Interviewer: How does a small helical binder hold on to a surface where shallow patches of alanine, valine and leucine lie among charged side chains? That is the problem posed by this site on an HTH gntR-type domain-containing protein from Curtobacterium.

The target sequence, possibly one domain of the protein, is: MTRSLGGAESTAARLRAAIAGGDHLPGAQLSEERLSEELGVSRNTLREAFRLLAQERLVEHVFHRGVFVRRLTPDDVRDLYAARRVLETAGVRACTPDSPALSDAVAAVDAAHTAAVTGRWGEVGTADIRFHAALVRAVPSGRLHGLMDSLLAEMRLAFLSTDDPAAFHADFVERNRAIVTALLAGDRDAAASLLGDYLDDAERTLVAAATDGTAPA

The starting 65-residue minibinder is: SVERRLRAIREYFRRFKRSVLKYMKEAKKDNSEESKKALRFVRKLYDSQREFYRIFKRRLKKEER

Predicted starting complex, target first:
Amino acid sequence: MTRSLGGAESTAARLRAAIAGGDHLPGAQLSEERLSEELGVSRNTLREAFRLLAQERLVEHVFHRGVFVRRLTPDDVRDLYAARRVLETAGVRACTPDSPALSDAVAAVDAAHTAAVTGRWGEVGTADIRFHAALVRAVPSGRLHGLMDSLLAEMRLAFLSTDDPAAFHADFVERNRAIVTALLAGDRDAAASLLGDYLDDAERTLVAAATDGTAPA
Amino acid sequence: SVERRLRAIREYFRRFKRSVLKYMKEAKKDNSEESKKALRFVRKLYDSQREFYRIFKRRLKKEER
């Protein structure tokens, strides 16, 4: 028996995927009329989907203007990375060489490598998100996993705001593999240090991109 | 154990190395600028990961003593 998502949940999932894929860039207006026709759903269903996406901080309602894909400010990026440091460091320190979470992290790094060498940079970004989510799954708390998933959905917007998402991801592919190697070696201190340097560098790059994005190029 | 962890990082690096060699062989068949760019990227990635493997291998062997 196949279960379907509720209309609003299914619609939100479709829009979330479209936003992550770059079909609707940060700052773009989401037309209720056009999207209800394109997605084959009622306007009520779409409004509910927008409410779900707003709770996830992927869209925002702008008075008199409608619904827009969110654009992260420099402070949003800093706050997001502060949260990631706490959650992901906890994940790394809970991770053992035998952890199922480590197997998932290895698979994500391998997928990123395959995508990068074949030029599929959207898939590299997806694999990067899966990698960082996998680290947090080493902590046995479904609440923390859900919080991390929300942070990473928002991170996709930050990636899309850079001029060259491919160039951004290329700089970090090797660093994730280094973290995995440290974890396989059982060196959680080295893994945490590599992760911290990674997050610091990524934050700096995305804060700069968010700062520049307030002025049209 | 140290021996198990050494085996794990060795097999992980060997699998990575096989993947790199396969892509380099395929990329060399095409003389496009995109293939040349991919080869430089994969070479950089391989060199970096070989260095990390050597570092952790040495640290694990020191721990065993």

Designer: It has to cover the nonpolar patches while leaving the charges access to water or a partner, and it approaches this mostly helical site with two helices of its own. All structures and binding effects here are computed predictions, not experimental measurements.

Interviewer: The first step pairs p.Phe56His with p.Arg59Pro in the binder's second helix. Phe56 rests on the target's Ala182, Ala185, Asp187 and Ala190, and Arg59 forms a salt bridge with Asp187. What happens?

Designer: The predicted effect is strongly negative, with no reliable placement for the binder. Proline removes the charge and tends to disrupt a helix, while histidine is rather polar for an alanine patch. Either could be responsible, and the starting sequence remains the working design.

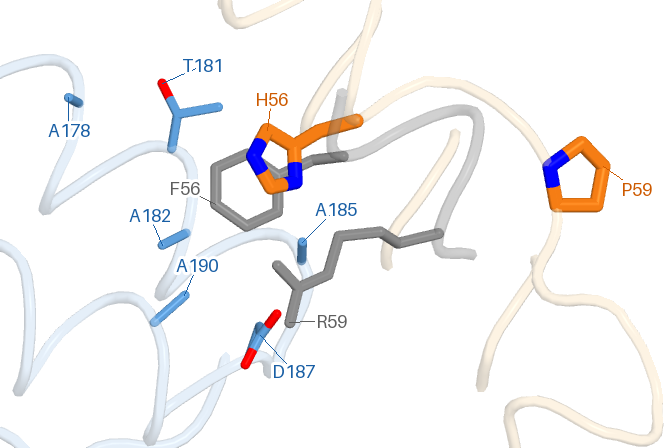
The changes p.Phe56His and p.Arg59Pro near target Ala182, Ala185 and Asp187, with old side chains gray, new ones orange and target residues blue. Here and below, any dashes link polar atoms that lie close in one sampled model; the text follows the consensus of the predictions, so the two can differ.

Interviewer: What about p.Phe41Leu with p.Ser48Lys? Binder Phe41 touches target Ala116 and Ala170, and Ser48 hydrogen-bonds to Glu174.

Designer: Computed binding goes down, so both are dropped. Leu41 touches target Trp121 instead, and Lys48 lies against Glu174 without forming a salt bridge. Losing the ring or the hydrogen bond may matter, but I can't separate the two.

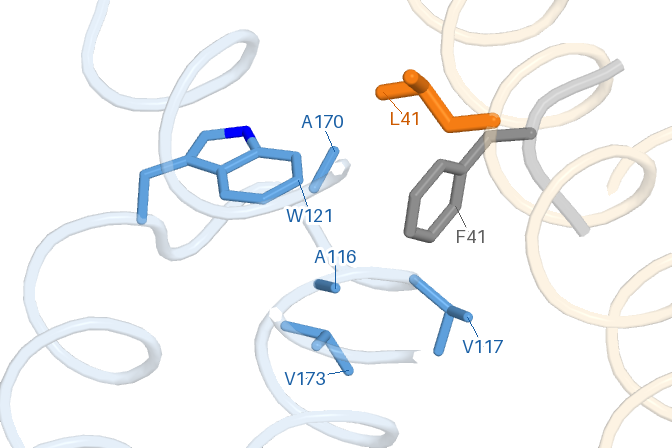
The change p.Phe41Leu near target Ala116, Trp121 and Ala170.

Interviewer: In the first helix, binder Phe16 sits against target His113 and Arg177. How does p.Phe16Asn fare?

Designer: It is predicted to bind far more weakly, and no dependable complex emerges. An aromatic ring offers a broad face to histidine and arginine, which a small polar amide probably cannot replace. Phe16 stays.

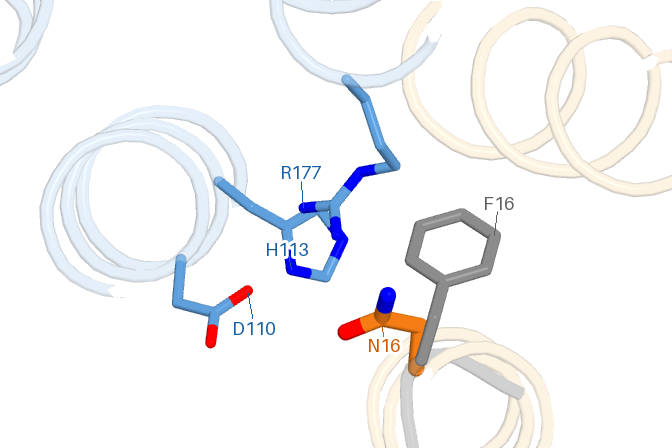
The change p.Phe16Asn near target His113 and Arg177.

Interviewer: Binder Ala8 only grazes target Leu184. What does p.Ala8Leu do?

Designer: Computed binding is essentially unchanged. Leucine brushes Pro97 and Leu184, apparently too lightly to bury much surface, so the working design keeps alanine.

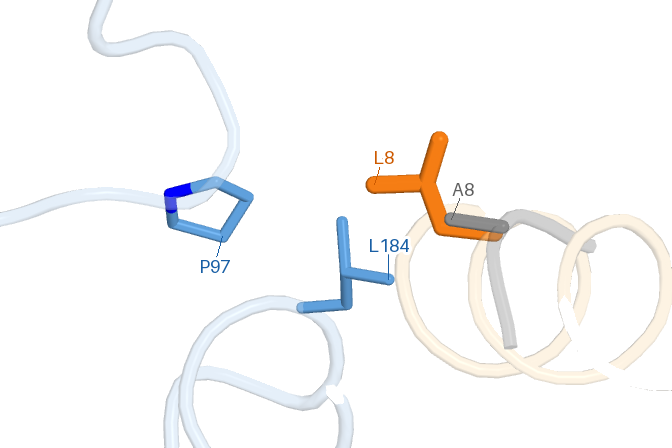
The change p.Ala8Leu near target Pro97 and Leu184.

Interviewer: Binder Arg5 leans on target Pro97 and Ala185 and hydrogen-bonds to the Ala185 backbone. What follows from p.Arg5Tyr?

Designer: It comes out far behind in the prediction, with no trustworthy binding position, and is discarded. Arginine's flexible chain can bring hydrogen-bond donors to backbone oxygen at the end of a target helix. A rigid ring probably cannot match that geometry.

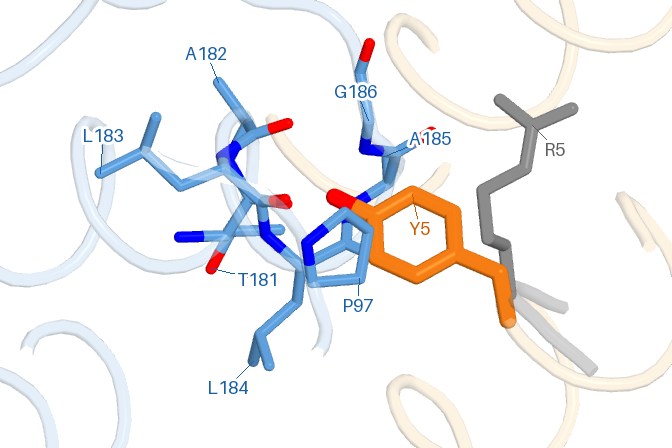
The change p.Arg5Tyr, laid onto the earlier design's pose, near target Pro97, Ala185 and Gly186.

Interviewer: And p.Leu45Lys? The binder's leucine contacts target Val173 and Glu174.

Designer: That variant outperforms the working design in silico and replaces it. Lys45 lies along Glu174. Elsewhere, binder Phe52 gains contact with Leu194, while Phe41 loses Ala116 and Val42 loses Val117. A positive charge probably suits this acidic neighborhood, although no salt bridge appears at this stage.

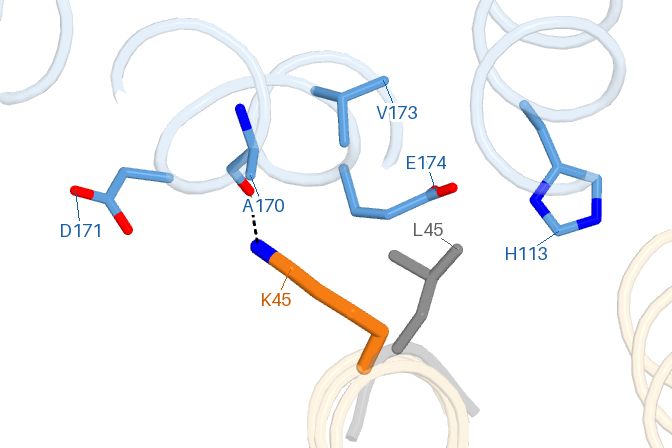
The change p.Leu45Lys near target Val173 and Glu174.

Interviewer: The next step combines p.Ala8Ile and p.Lys45Arg. Ala8 skims target Leu184, and Lys45 touches Glu174. What is the result?

Designer: The predicted effect is negative, and neither is kept. Ile8 makes fuller contact with Leu184, and Arg45 still meets Glu174. Binder Phe56 picks up Leu194, while Arg5 loses Pro97. Isoleucine's lower helix preference or arginine's broader tip could contribute, but the contacts don't settle it.

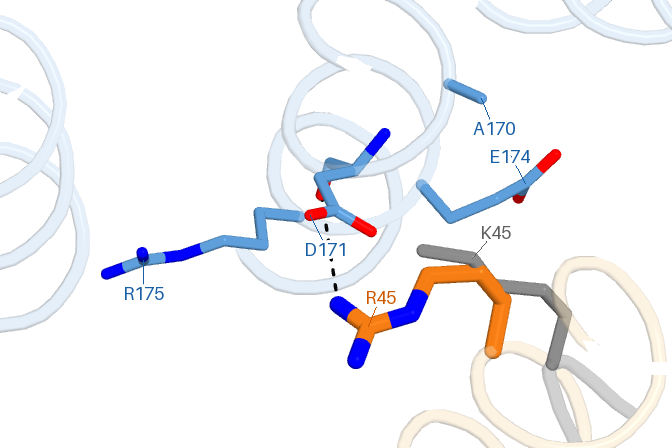
The change p.Lys45Arg near target Asp171 and Glu174.

Interviewer: Binder Ile9 now nestles against target Thr181, Leu184 and Ala185. How does p.Ile9Val compare?

Designer: The two come out about level in the prediction. Valine gives up Thr181 but retains Leu184 and Ala185, suggesting that those are the more useful contacts. Isoleucine stays.

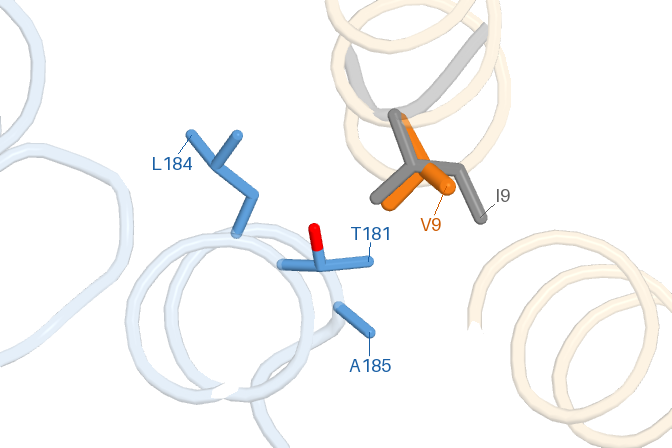
The change p.Ile9Val near target Thr181, Leu184 and Ala185.

Interviewer: Now take p.Phe41Leu with p.Gln49Asp. Binder Phe41 touches target Ala170, while Gln49 hydrogen-bonds to the Glu174 backbone and rests against Arg177.

Designer: Computed binding goes down sharply, and the binder has no credible docked position. Aspartate is shorter than glutamine, lacks its hydrogen-bond donor and brings negative charge near Glu174. That is a plausible cause, but the ring at 41 is lost too. Both changes are rejected.

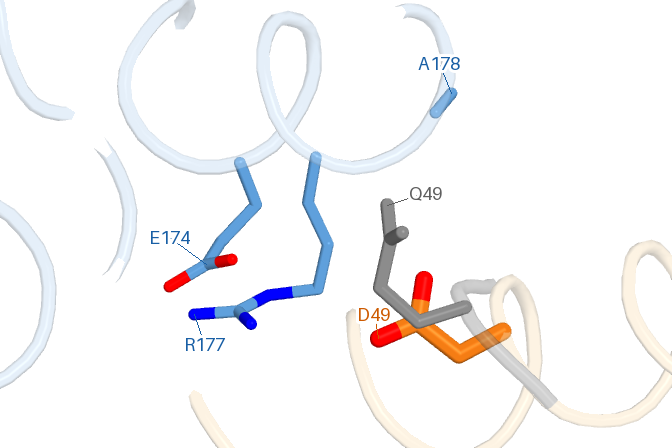
The change p.Gln49Asp, laid onto the earlier design's pose, near target Glu174 and Arg177.

Interviewer: Binder Val42 no longer has a consistent contact with the target. What about p.Val42Thr?

Designer: The predicted effect is neutral. Threonine has a similar shape and makes no lasting contact either, so its hydroxyl seems to matter little. The working design retains valine.

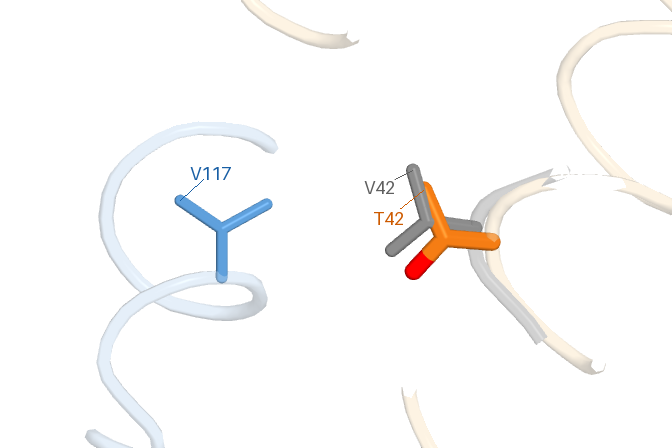
The change p.Val42Thr near target Val117.

Interviewer: Binder Tyr53 just reaches target Thr181. What does removing its hydroxyl with p.Tyr53Phe do?

Designer: The variant underperforms in silico and is set aside. Yet Phe53 sits more fully against Thr181, and binder Tyr12 gains a hydrogen bond to Asp110. The contacts don't explain the decline.

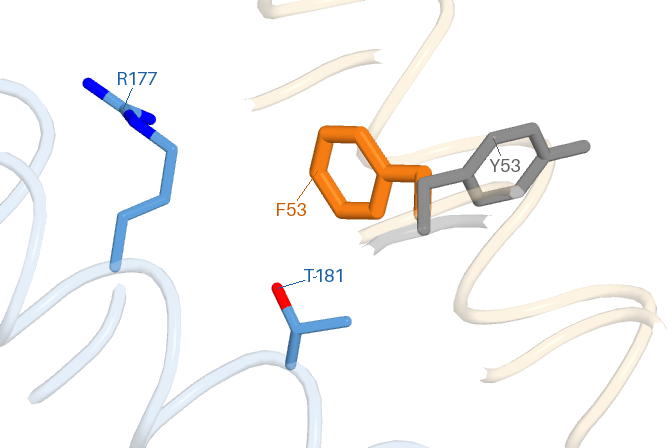
The change p.Tyr53Phe near target Arg177 and Thr181.

Interviewer: Suppose p.Gln49Asp comes with p.Phe56Tyr. Binder Gln49 meets the Glu174 backbone and Arg177, and Phe56 covers target Thr181, Ala182, Ala185, Asp187 and Ala190.

Designer: That pair is predicted to bind much more weakly, with no convincing complex, so neither is adopted. Both variants containing Asp49 fare badly, which casts suspicion on it without isolating it. The tyrosine hydroxyl could also be awkward among the alanines.

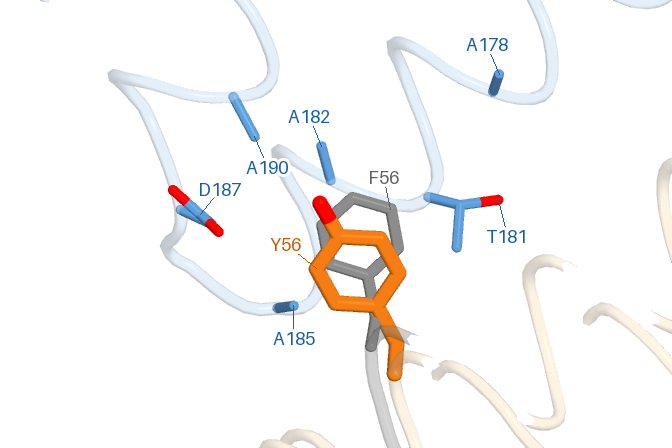
The change p.Phe56Tyr near target Ala182, Ala185, Asp187 and Ala190.

Interviewer: How about p.Ala8Leu with p.Tyr12Arg? Binder Ala8 is at the edge of target Leu184. Tyr12 contacts Val106, Val180, Leu184 and Arg177, and hydrogen-bonds to that arginine.

Designer: The predicted effect is severely negative, leaving the binder's placement uncertain, and both are dropped. Leu8 alone makes little difference in the earlier design, so Arg12 is the likelier cause. It would put a charge into a nonpolar patch, beside the positive Arg177.

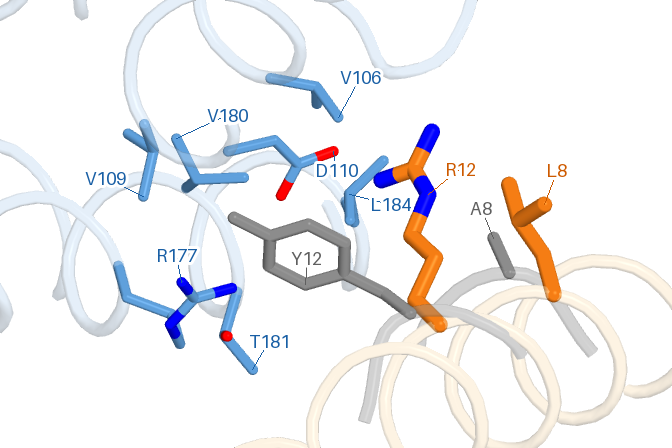
The changes p.Tyr12Arg and p.Ala8Leu, laid onto the earlier design's pose, near target Val106, Arg177, Val180 and Leu184.

Interviewer: In the working design, binder Ser48 has no persistent partner on the target. What happens with p.Ser48Phe?

Designer: Computed binding goes up greatly, and this becomes the working design. The ring lies against target Glu174 and Arg175, probably covering the nonpolar stems of their side chains. Binder Lys44 gains a salt bridge to Asp171, Tyr12 hydrogen-bonds to Asp110, and Phe41 regains Ala116, although Gln49 loses its backbone hydrogen bond. The benefit may partly reflect a better seating of both helices.

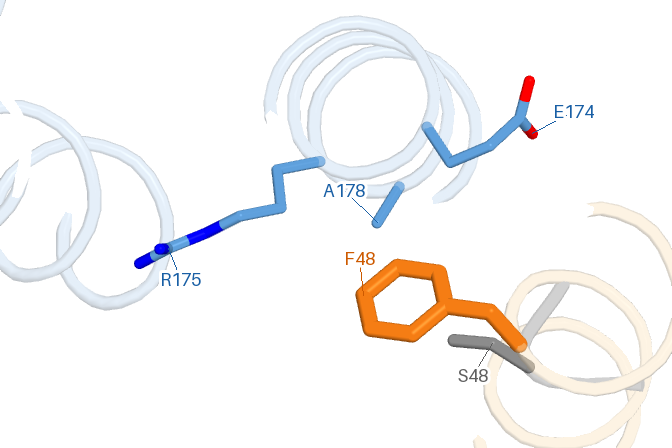
The change p.Ser48Phe near target Glu174 and Arg175.

Interviewer: And p.Phe52Asn together with p.Arg59Lys? Binder Phe52 touches target Ala178 and Leu194, and Arg59 pairs with Asp187.

Designer: The pair comes out ahead in the prediction and is carried forward. Asn52 touches only Ala178, and Lys59 preserves the salt bridge. Binder Gln49 now hydrogen-bonds to both the backbone and side chain of Glu174, while Arg5 loses Pro97. A smaller residue at 52 may let the helix settle closer, but neither change can be credited alone.

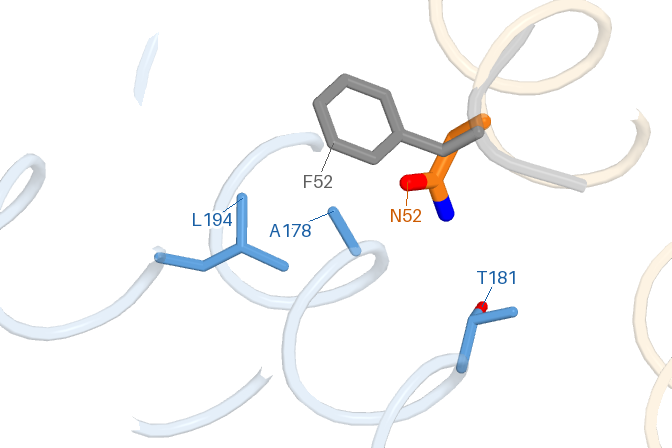
The change p.Phe52Asn near target Ala178 and Leu194.

Interviewer: Where does that leave the binder?

Designer: This is the best design overall, carrying p.Leu45Lys, p.Ser48Phe, p.Phe52Asn and p.Arg59Lys. It is predicted to bind far more tightly than the start, with a confidently modelled interface. Lys45 now forms a salt bridge with target Glu174 and a hydrogen bond with His113.

Its sequence is: SVERRLRAIREYFRRFKRSVLKYMKEAKKDNSEESKKALRFVRKKYDFQRENYRIFKRKLKKEER

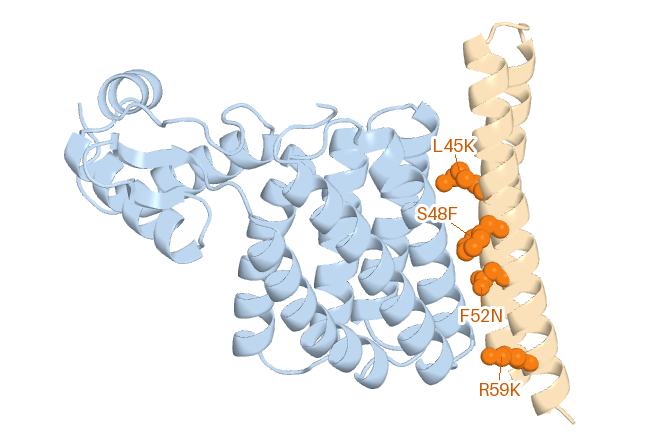
The whole final complex, with the target pale blue, the binder pale orange and side chains that differ from the start as orange spheres.

Interviewer: What does this target want from a binder?

Designer: On the binder's first helix, the predictions favor Arg5 reaching the target's Ala185 backbone, isoleucine or valine at 9 against Leu184 and Ala185, Tyr12 over the Val106 and Val180 patch, and an aromatic ring at 16 against His113 and Arg177.

On the second helix, they favor phenylalanine at 48 across Glu174 and Arg175, with Lys45 and Gln49 supplying polar partners for Glu174. Lysines at 44 and 59 meet Asp171 and Asp187. Phe41 and Phe56 cover nonpolar patches and seem worth keeping, though neither is changed alone. Position 52 can be small and polar, at least alongside Lys59, and the changes tried singly at 8 and 42 matter little.

The predictions argue against tyrosine at 5, asparagine at 16 and phenylalanine at 53. More tentatively, since these come in pairs, they argue against arginine at 12, aspartate at 49 and proline within the second helix.